The binder covers a patch of the protein-export protein SecB, from Alphaproteobacteria, where an exposed strand runs beside a helix. The patch has a hydrophobic middle with charged side chains along its rim. Every structure and outcome here is computed, so statements about binding rest on interface scores and not on experiments.

Target sequence: MSEETTQPEVRQVSQYIKDLSFENPKGTAGLNMASKKRPDIDIGVQVQGNKLEDDHYESVIHLNVTAKVDGEVMFLVELAYGSVWIFKDVPQDQLSPLVLIHAPSMAFPFARRIIADVTRDGSFPPLMMDPIDFAALYRRNQDNQASGETETPESIN

Starting binder, an 85-residue minibinder: QLNLGDPDEEIDEPGRVRVRKDQPPSQAAALFAVIRRHNRYVLRLLTNPDVDVTALEPPRPYTPPDGGDPDYVYYEQRMRITFRQ

Modelled complex:
Amino acid sequence: MSEETTQPEVRQVSQYIKDLSFENPKGTAGLNMASKKRPDIDIGVQVQGNKLEDDHYESVIHLNVTAKVDGEVMFLVELAYGSVWIFKDVPQDQLSPLVLIHAPSMAFPFARRIIADVTRDGSFPPLMMDPIDFAALYRRNQDNQASGETETPESIN
Amino acid sequence: QLNLGDPDEEIDEPGRVRVRKDQPPSQAAALFAVIRRHNRYVLRLLTNPDVDVTALEPPRPYTPPDGGDPDYVYYEQRMRITFRQ
């Protein structure tokens, strides 16, 4: 061992809900409308990465779900779902992909379950989200940053 | 550092939600029930199959450090995580 040999450490420490909101603006009338006609679902997704102390990093999935019938909102869900990771002795150019692709990919099934639970608890059929391609989202953000048009990570889908 | 042989370990954690001002305050309680159910599910998967998560108090309003979004009321609820064996 003539020189320091370091092995990368990639480990999830915790997951948690940072922020959660649910709106049902029409109440019972919206439930009746949604039972008679399948809502149109619009989902906004952003991922935010934060450096914490030491080798800890936070990855946050921001989900904004809107369900409409005939242009009227049946429900809205906003979720900020965080996970904390240790990334130690990792090449510098790998930190962004780990925080913005790997971490949210691992955390997403849990965030998806929350969306289903909240919609069901709001008396709607549970909303099961399709998988999200976080690598594609990351590449879009990379392309925007290269063009100089992006000002904040949270403004990008 | 947790001793896995200890019968009951308790950790108190705050949960936080926000509810639009035009929504009933009971919405906060519903959202915290989702949070407690989720935290129990995750902790049972990742650590101990007998974990429970309970509310220590009703939700209470609070002011976020940055003042928050004025269209929302922000709520906090203390939760207890119990690691049973």

The binder's first strand meets the target strand, with binder Arg18 forming salt bridges to target Asp19 and Glu78, while its first helix lies across the patch. Edits always refer to the binder, and each candidate is compared with the parent sequence, the best design so far.

## Candidate 1

R20W+Y41H+L46I gives a predicted loss. In the parent sequence, strand residue Arg20 rests against target Glu23. On the helix, Tyr41 covers target Phe110 and Arg113, and Leu46 grazes target Gln12. The candidate has no reliable placement on SecB. Losing a positive charge near a glutamate, or shrinking the aromatic ring, could be responsible.

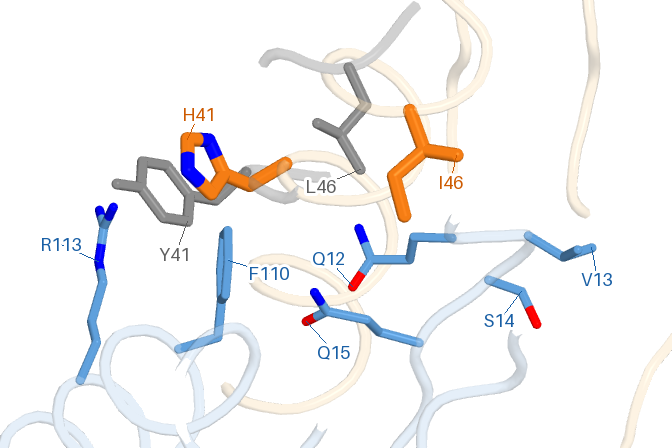
L46I and Y41H near target Gln12, Phe110 and Arg113, with old side chains gray, new ones orange and target residues blue. The close-ups each come from a single predicted structure, whose polar contacts are dashed; the text goes by what most predictions agree on, which may be fewer bonds.

## Candidate 2

I35M+H38N+L45T is inferior by the score and yields no dependable complex. Along the parent helix, Ile35 touches target Ile17 and Leu45 touches target Phe110. His38 nestles among target Ile17, Tyr81, Phe110 and Ile114, hydrogen bonding to the tyrosine. Asparagine and threonine probably cover this hydrophobic surface less well, though no edit is isolated.

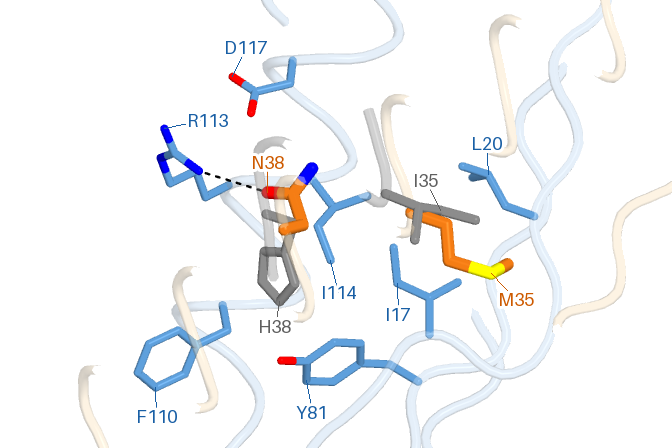
H38N and I35M beside target Ile17, Tyr81, Phe110 and Ile114.

## Candidate 3

A predicted loss follows from Q27V+L31V. In the parent helix, Gln27 hydrogen bonds to the backbone of target Phe22, and Leu31 lies against target Leu20 and Ser21. The new binding arrangement is uncertain. Valine is shorter than either residue and may not reach the target strand.

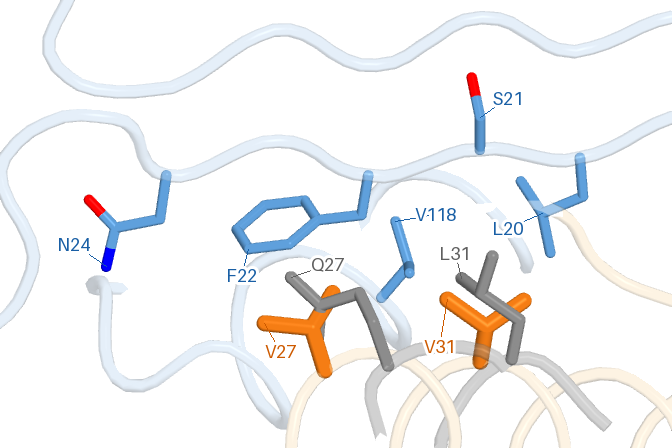
L31V and Q27V near target Leu20, Ser21 and Phe22.

## Candidate 4

R16L+L46I is inferior by the score, with no trustworthy model of the complex. Strand residue Arg16 only brushes target Lys18, Asp19 and Leu20, and Leu46 is equally peripheral. Such faint contacts do not explain the result.

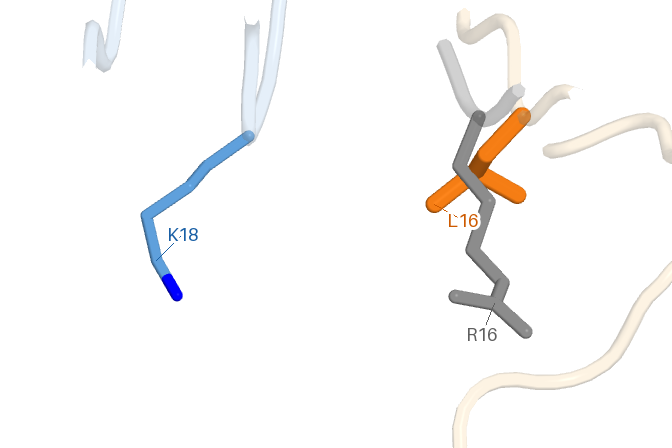
R16L near target Lys18, with the candidate laid onto the parent's pose.

## Candidate 5

I35V+T63V brings a predicted gain. Val35 keeps the helix's contact with target Ile17 using a slightly smaller branched side chain, and loop position 63 has no lasting target contact before or after. The contacts leave the gain unexplained. Both edits enter the parent sequence.

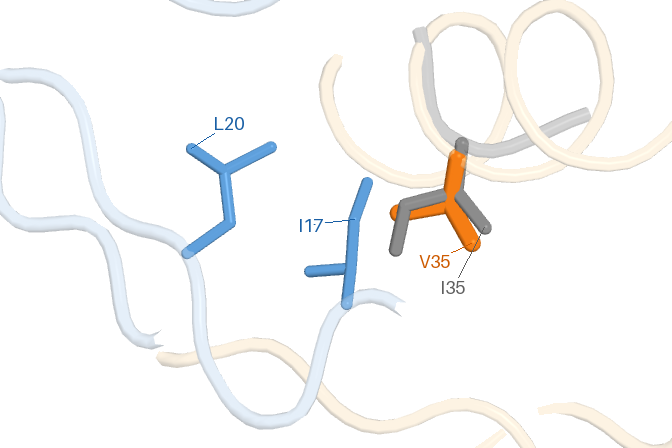
I35V beside target Ile17 and Leu20.

## Candidate 6

Q27E+V35E produces a large predicted loss, and its placement is unresolved. Val35 sits against target Ile17, where a charged carboxylate would probably be costly to bury. Glutamate at 27 also lacks the amide with which glutamine can donate a hydrogen bond to the backbone of target Phe22.

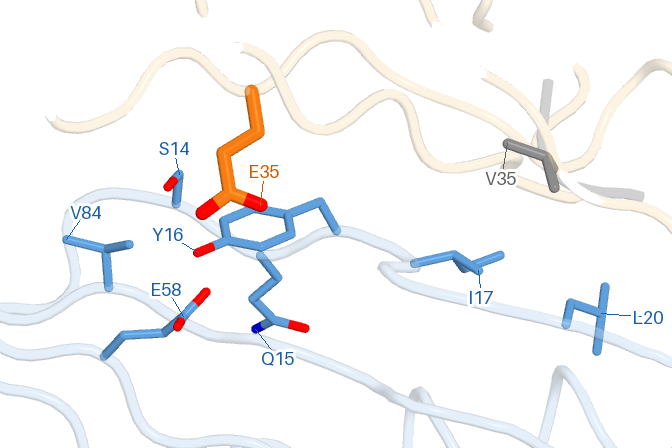
V35E near target Tyr16, Ile17 and Leu20, with the candidate laid onto the parent's pose.

## Candidate 7

By the score, R20Q+L31V is far inferior. In the current parent sequence, Arg20 forms a salt bridge with target Glu23, which neutral glutamine cannot replace, and Leu31 meets target Leu20 and Ser21. No convincing complex emerges. L31V recurs from candidate 3, suggesting that leucine's reach matters, but it is never tested alone.

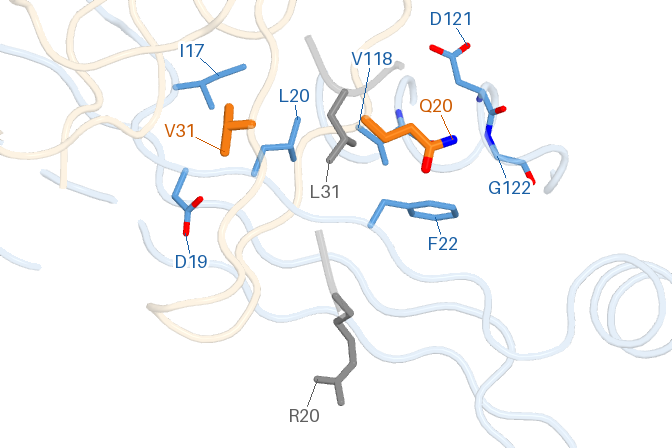
L31V and R20Q near target Asp19, Leu20 and Phe22, with the candidate laid onto the parent's pose.

## Candidate 8

With V34M+V42S, the predicted loss is large and the pose uncertain. Helix residue Val34 fits against target Leu20 and Val118, and Val42 against target Phe110. Methionine may crowd the first site, while serine offers little nonpolar surface to the second.

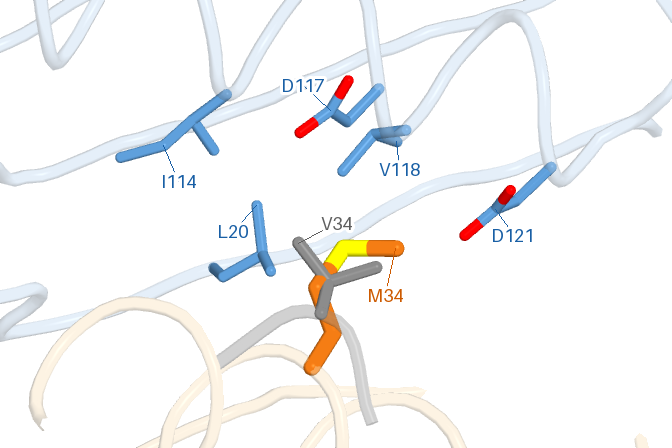
V34M among target Leu20, Ile114 and Val118.

## Candidate 9

R20Y+Q23S+V34W is far inferior by the score and finds no reliable position. Tyrosine removes the charge that pairs Arg20 with target Glu23. Loop residue Gln23 only skims target Glu23, Asn24 and Pro25. Tryptophan is plausibly too bulky for Val34's place against target Leu20 and Val118.

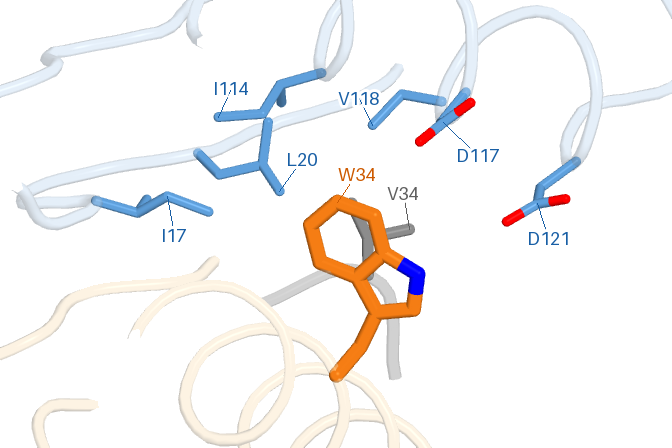
V34W among target Leu20, Ile114, Val118 and Asp121.

## Candidate 10

K21P+H38N leads to a large predicted loss, without a credible complex. Loop residue Lys21 makes no persistent target contact, though proline could distort the backbone there. Asparagine at 38 can hydrogen bond but lacks the ring that histidine sets among target Ile17, Tyr81, Phe110 and Ile114.

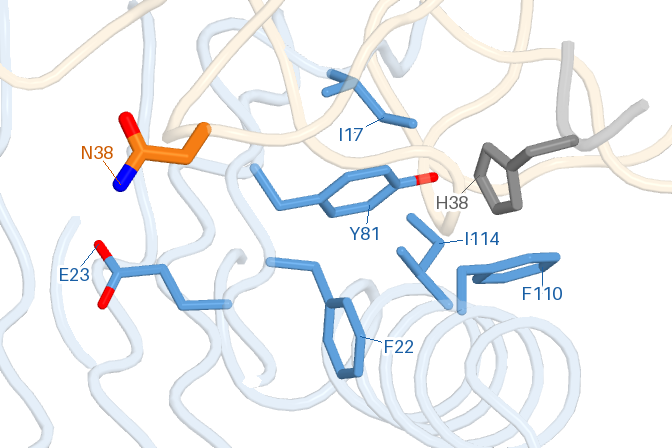
H38N near target Ile17, Tyr81, Phe110 and Ile114, with the candidate laid onto the parent's pose.

## Candidate 11

N39Y+L45R produces a large predicted gain. Helix residue Asn39 has no steady partner, whereas Tyr39 lies against target Tyr16 and Ile17 and hydrogen bonds to the latter's backbone. Arg45 keeps only a trace of leucine's contact with target Phe110, and binder Arg20 loses its salt bridge to target Glu23. Tyrosine's added contacts are the likeliest explanation, although the edits are not separated. Both are carried forward.

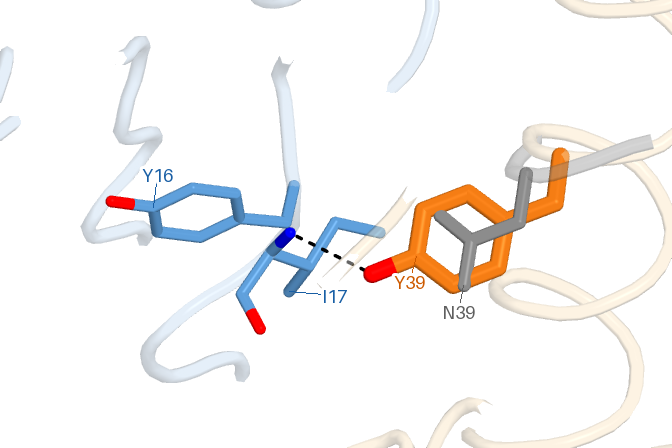
N39Y beside target Tyr16 and Ile17.

## Candidate 12

L2F+V17L is far inferior by the score. Near the N-terminus, Leu2 grazes target Ser14 and Gln15, while Phe2 grazes only Ser14. Strand position 17 touches target Leu20 either way. Elsewhere, binder Leu31 loses target Leu20 and binder Tyr39 loses its packing against target Ile17. The larger side chains may shift the helix, a cost that the returning Arg20 salt bridge does not offset.

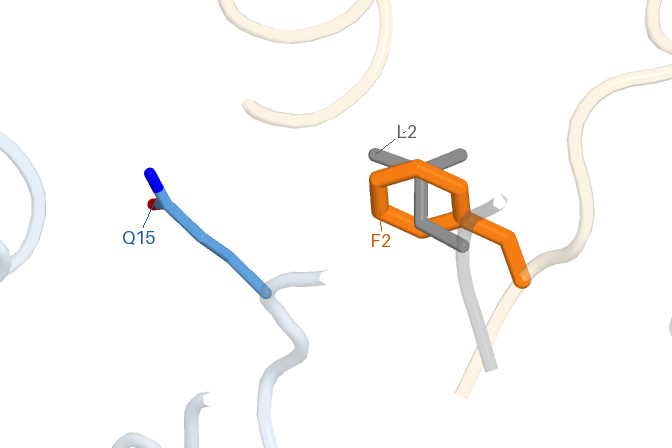
L2F near target Gln15.

## Candidate 13

P25A+Q27I+T47V yields a predicted gain. Ile27 trades glutamine's backbone hydrogen bond for nonpolar contact with target Phe22, while helix positions 25 and 47 stay without regular target partners. The N-terminal segment also settles in: binder Leu2 touches target Gln15 and pairs with its backbone, and binder Leu4 meets target Gln12. Either change could contribute, and all three edits join the parent sequence.

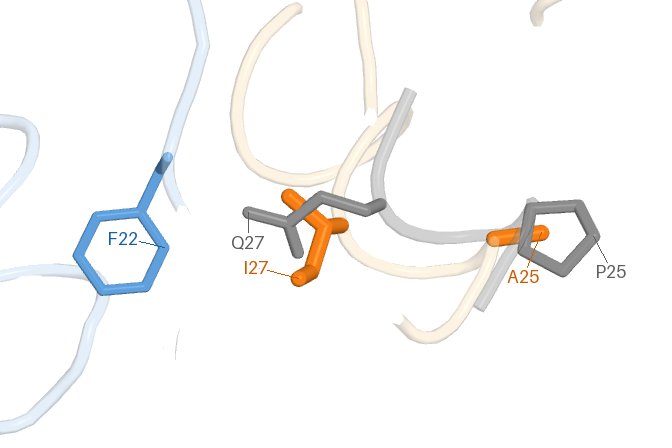
Q27I and P25A, with target Phe22.

## Candidate 14

A large predicted loss comes with I27Q+H38I, and the complex is poorly defined. Position 27 gives up isoleucine's contact with target Phe22 but returns to a residue that earlier parents tolerate. That points toward H38I, since isoleucine is hydrophobic yet has neither histidine's flat ring nor a way to hydrogen bond to target Tyr81.

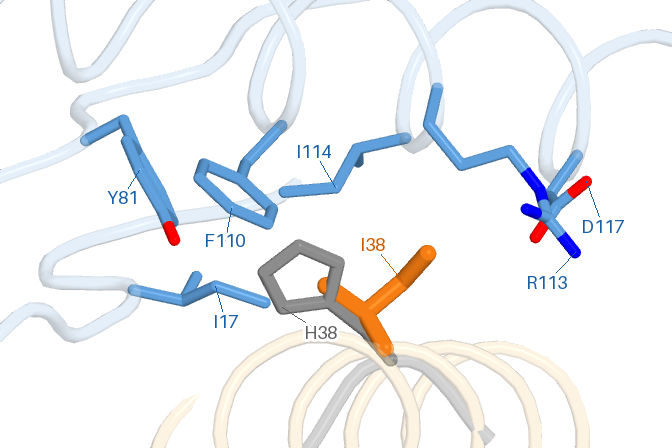
H38I among target Ile17, Tyr81, Phe110 and Ile114.

## Candidate 15

The score rates Q23N+V35I+R37K far inferior. Asn23 keeps the backbone hydrogen bond to target Asn24 but loses contact with target Glu23. Ile35 touches target Leu20 as well as Ile17. On the helix, Arg37 bridges target Asp117 and Asp121 despite nearby Arg120. Lys37 pairs only with Asp117 and sits close to both target Arg113 and Arg120, probably a poorer charge balance. The binder's N-terminal segment also loses contacts with target Gln12, Ser14 and Gln15.

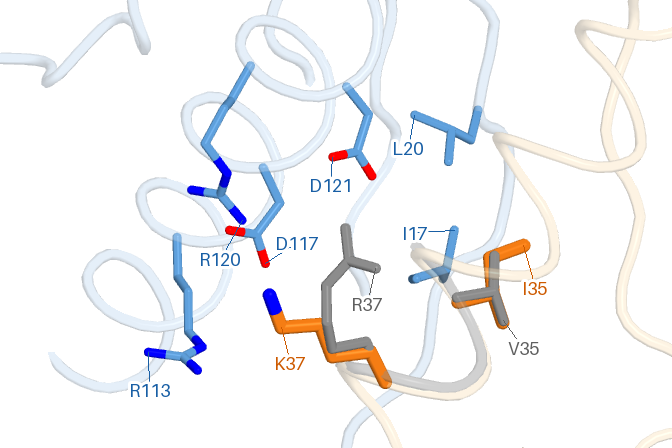
R37K and V35I near target Ile17, Leu20, Arg113, Asp117, Arg120 and Asp121.

## Candidate 16

L4S+R20Y+H38R results in a large predicted loss, with no dependable placement. In the parent sequence, Leu4 lies along target Gln12, Val13 and Ser14, pairing with the Val13 backbone, and Arg20 touches target Glu23. Serine offers less packing surface, and tyrosine removes a complementary charge. Arginine at 38 would bring a long, charged side chain into histidine's largely hydrophobic pocket.

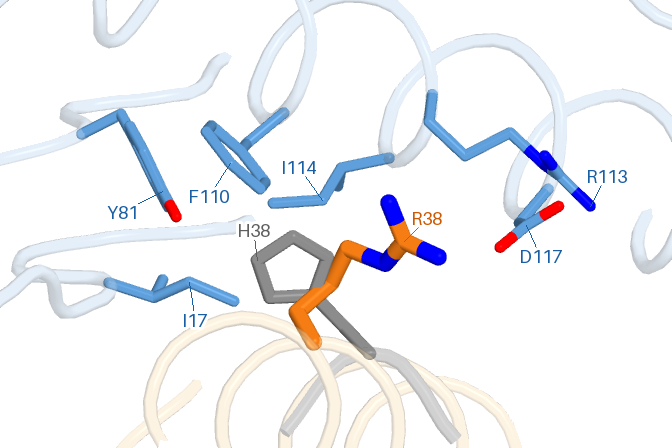
H38R near target Ile17, Tyr81, Phe110 and Arg113.

## Candidate 17

V34N+H38W is far inferior by the score, and its pose is unresolved. Val34 now rests against target Asp117, Val118 and Asp121, where asparagine would put a polar group beside the valine. Tryptophan may be too large for the space that His38 fills beside target Tyr81.

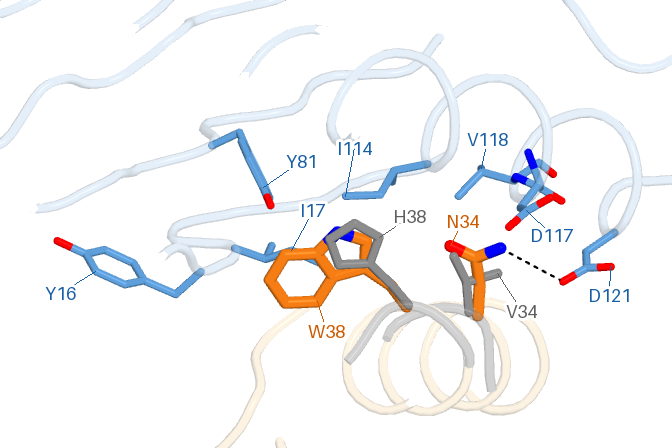
H38W and V34N among target Ile17, Tyr81, Ile114 and Val118.

## What the predictions favor for SecB

Candidate 13 is the best design overall, far superior to the start by the score and with a confidently predicted interface. It carries P25A+Q27I+I35V+N39Y+L45R+T47V+T63V.

Final sequence: QLNLGDPDEEIDEPGRVRVRKDQPASIAAALFAVVRRHYRYVLRRLVNPDVDVTALEPPRPYVPPDGGDPDYVYYEQRMRITFRQ

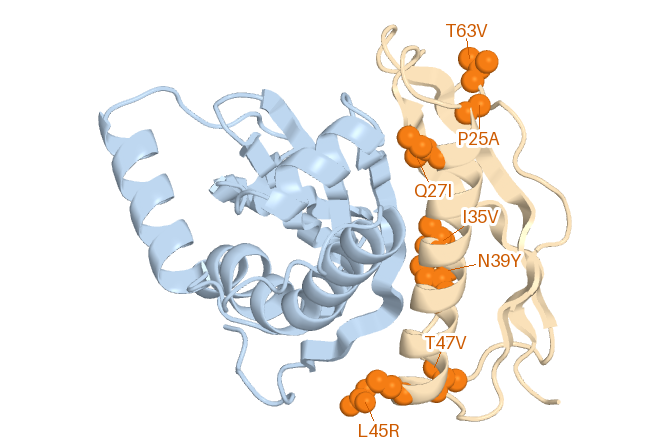
The final complex, with the target pale blue, the binder pale orange and side chains that differ from the start as orange spheres.

The predictions favor a binder helix with closely fitted side chains. His38 supplies a compact ring and a hydrogen bond to target Tyr81, and every candidate replacing it loses ground. Around it, the favored pattern is Ile27 against target Phe22, Leu31 against target Leu20, and small valines at 34 and 35 against target Val118 and Ile17. Tyr39 adds an aromatic contact with target Tyr16 and Ile17, while Tyr41, Val42 and Leu46 cover target Phe110.

At the rim, the models favor arginine at 37 for target Asp117 and Asp121, and retain the unedited Arg18 for target Asp19 and Glu78. Binder Arg20 stays beside target Glu23, though its salt bridge appears dispensable. Backbone pairing from binder Leu2, Leu4 and Arg18 holds the target strand.

The predictions argue against bulky or polar residues at 34, a charge at 35, shortening Leu31 or Arg37, and replacing His38. Because every candidate combines edits, these preferences for individual positions remain inferences.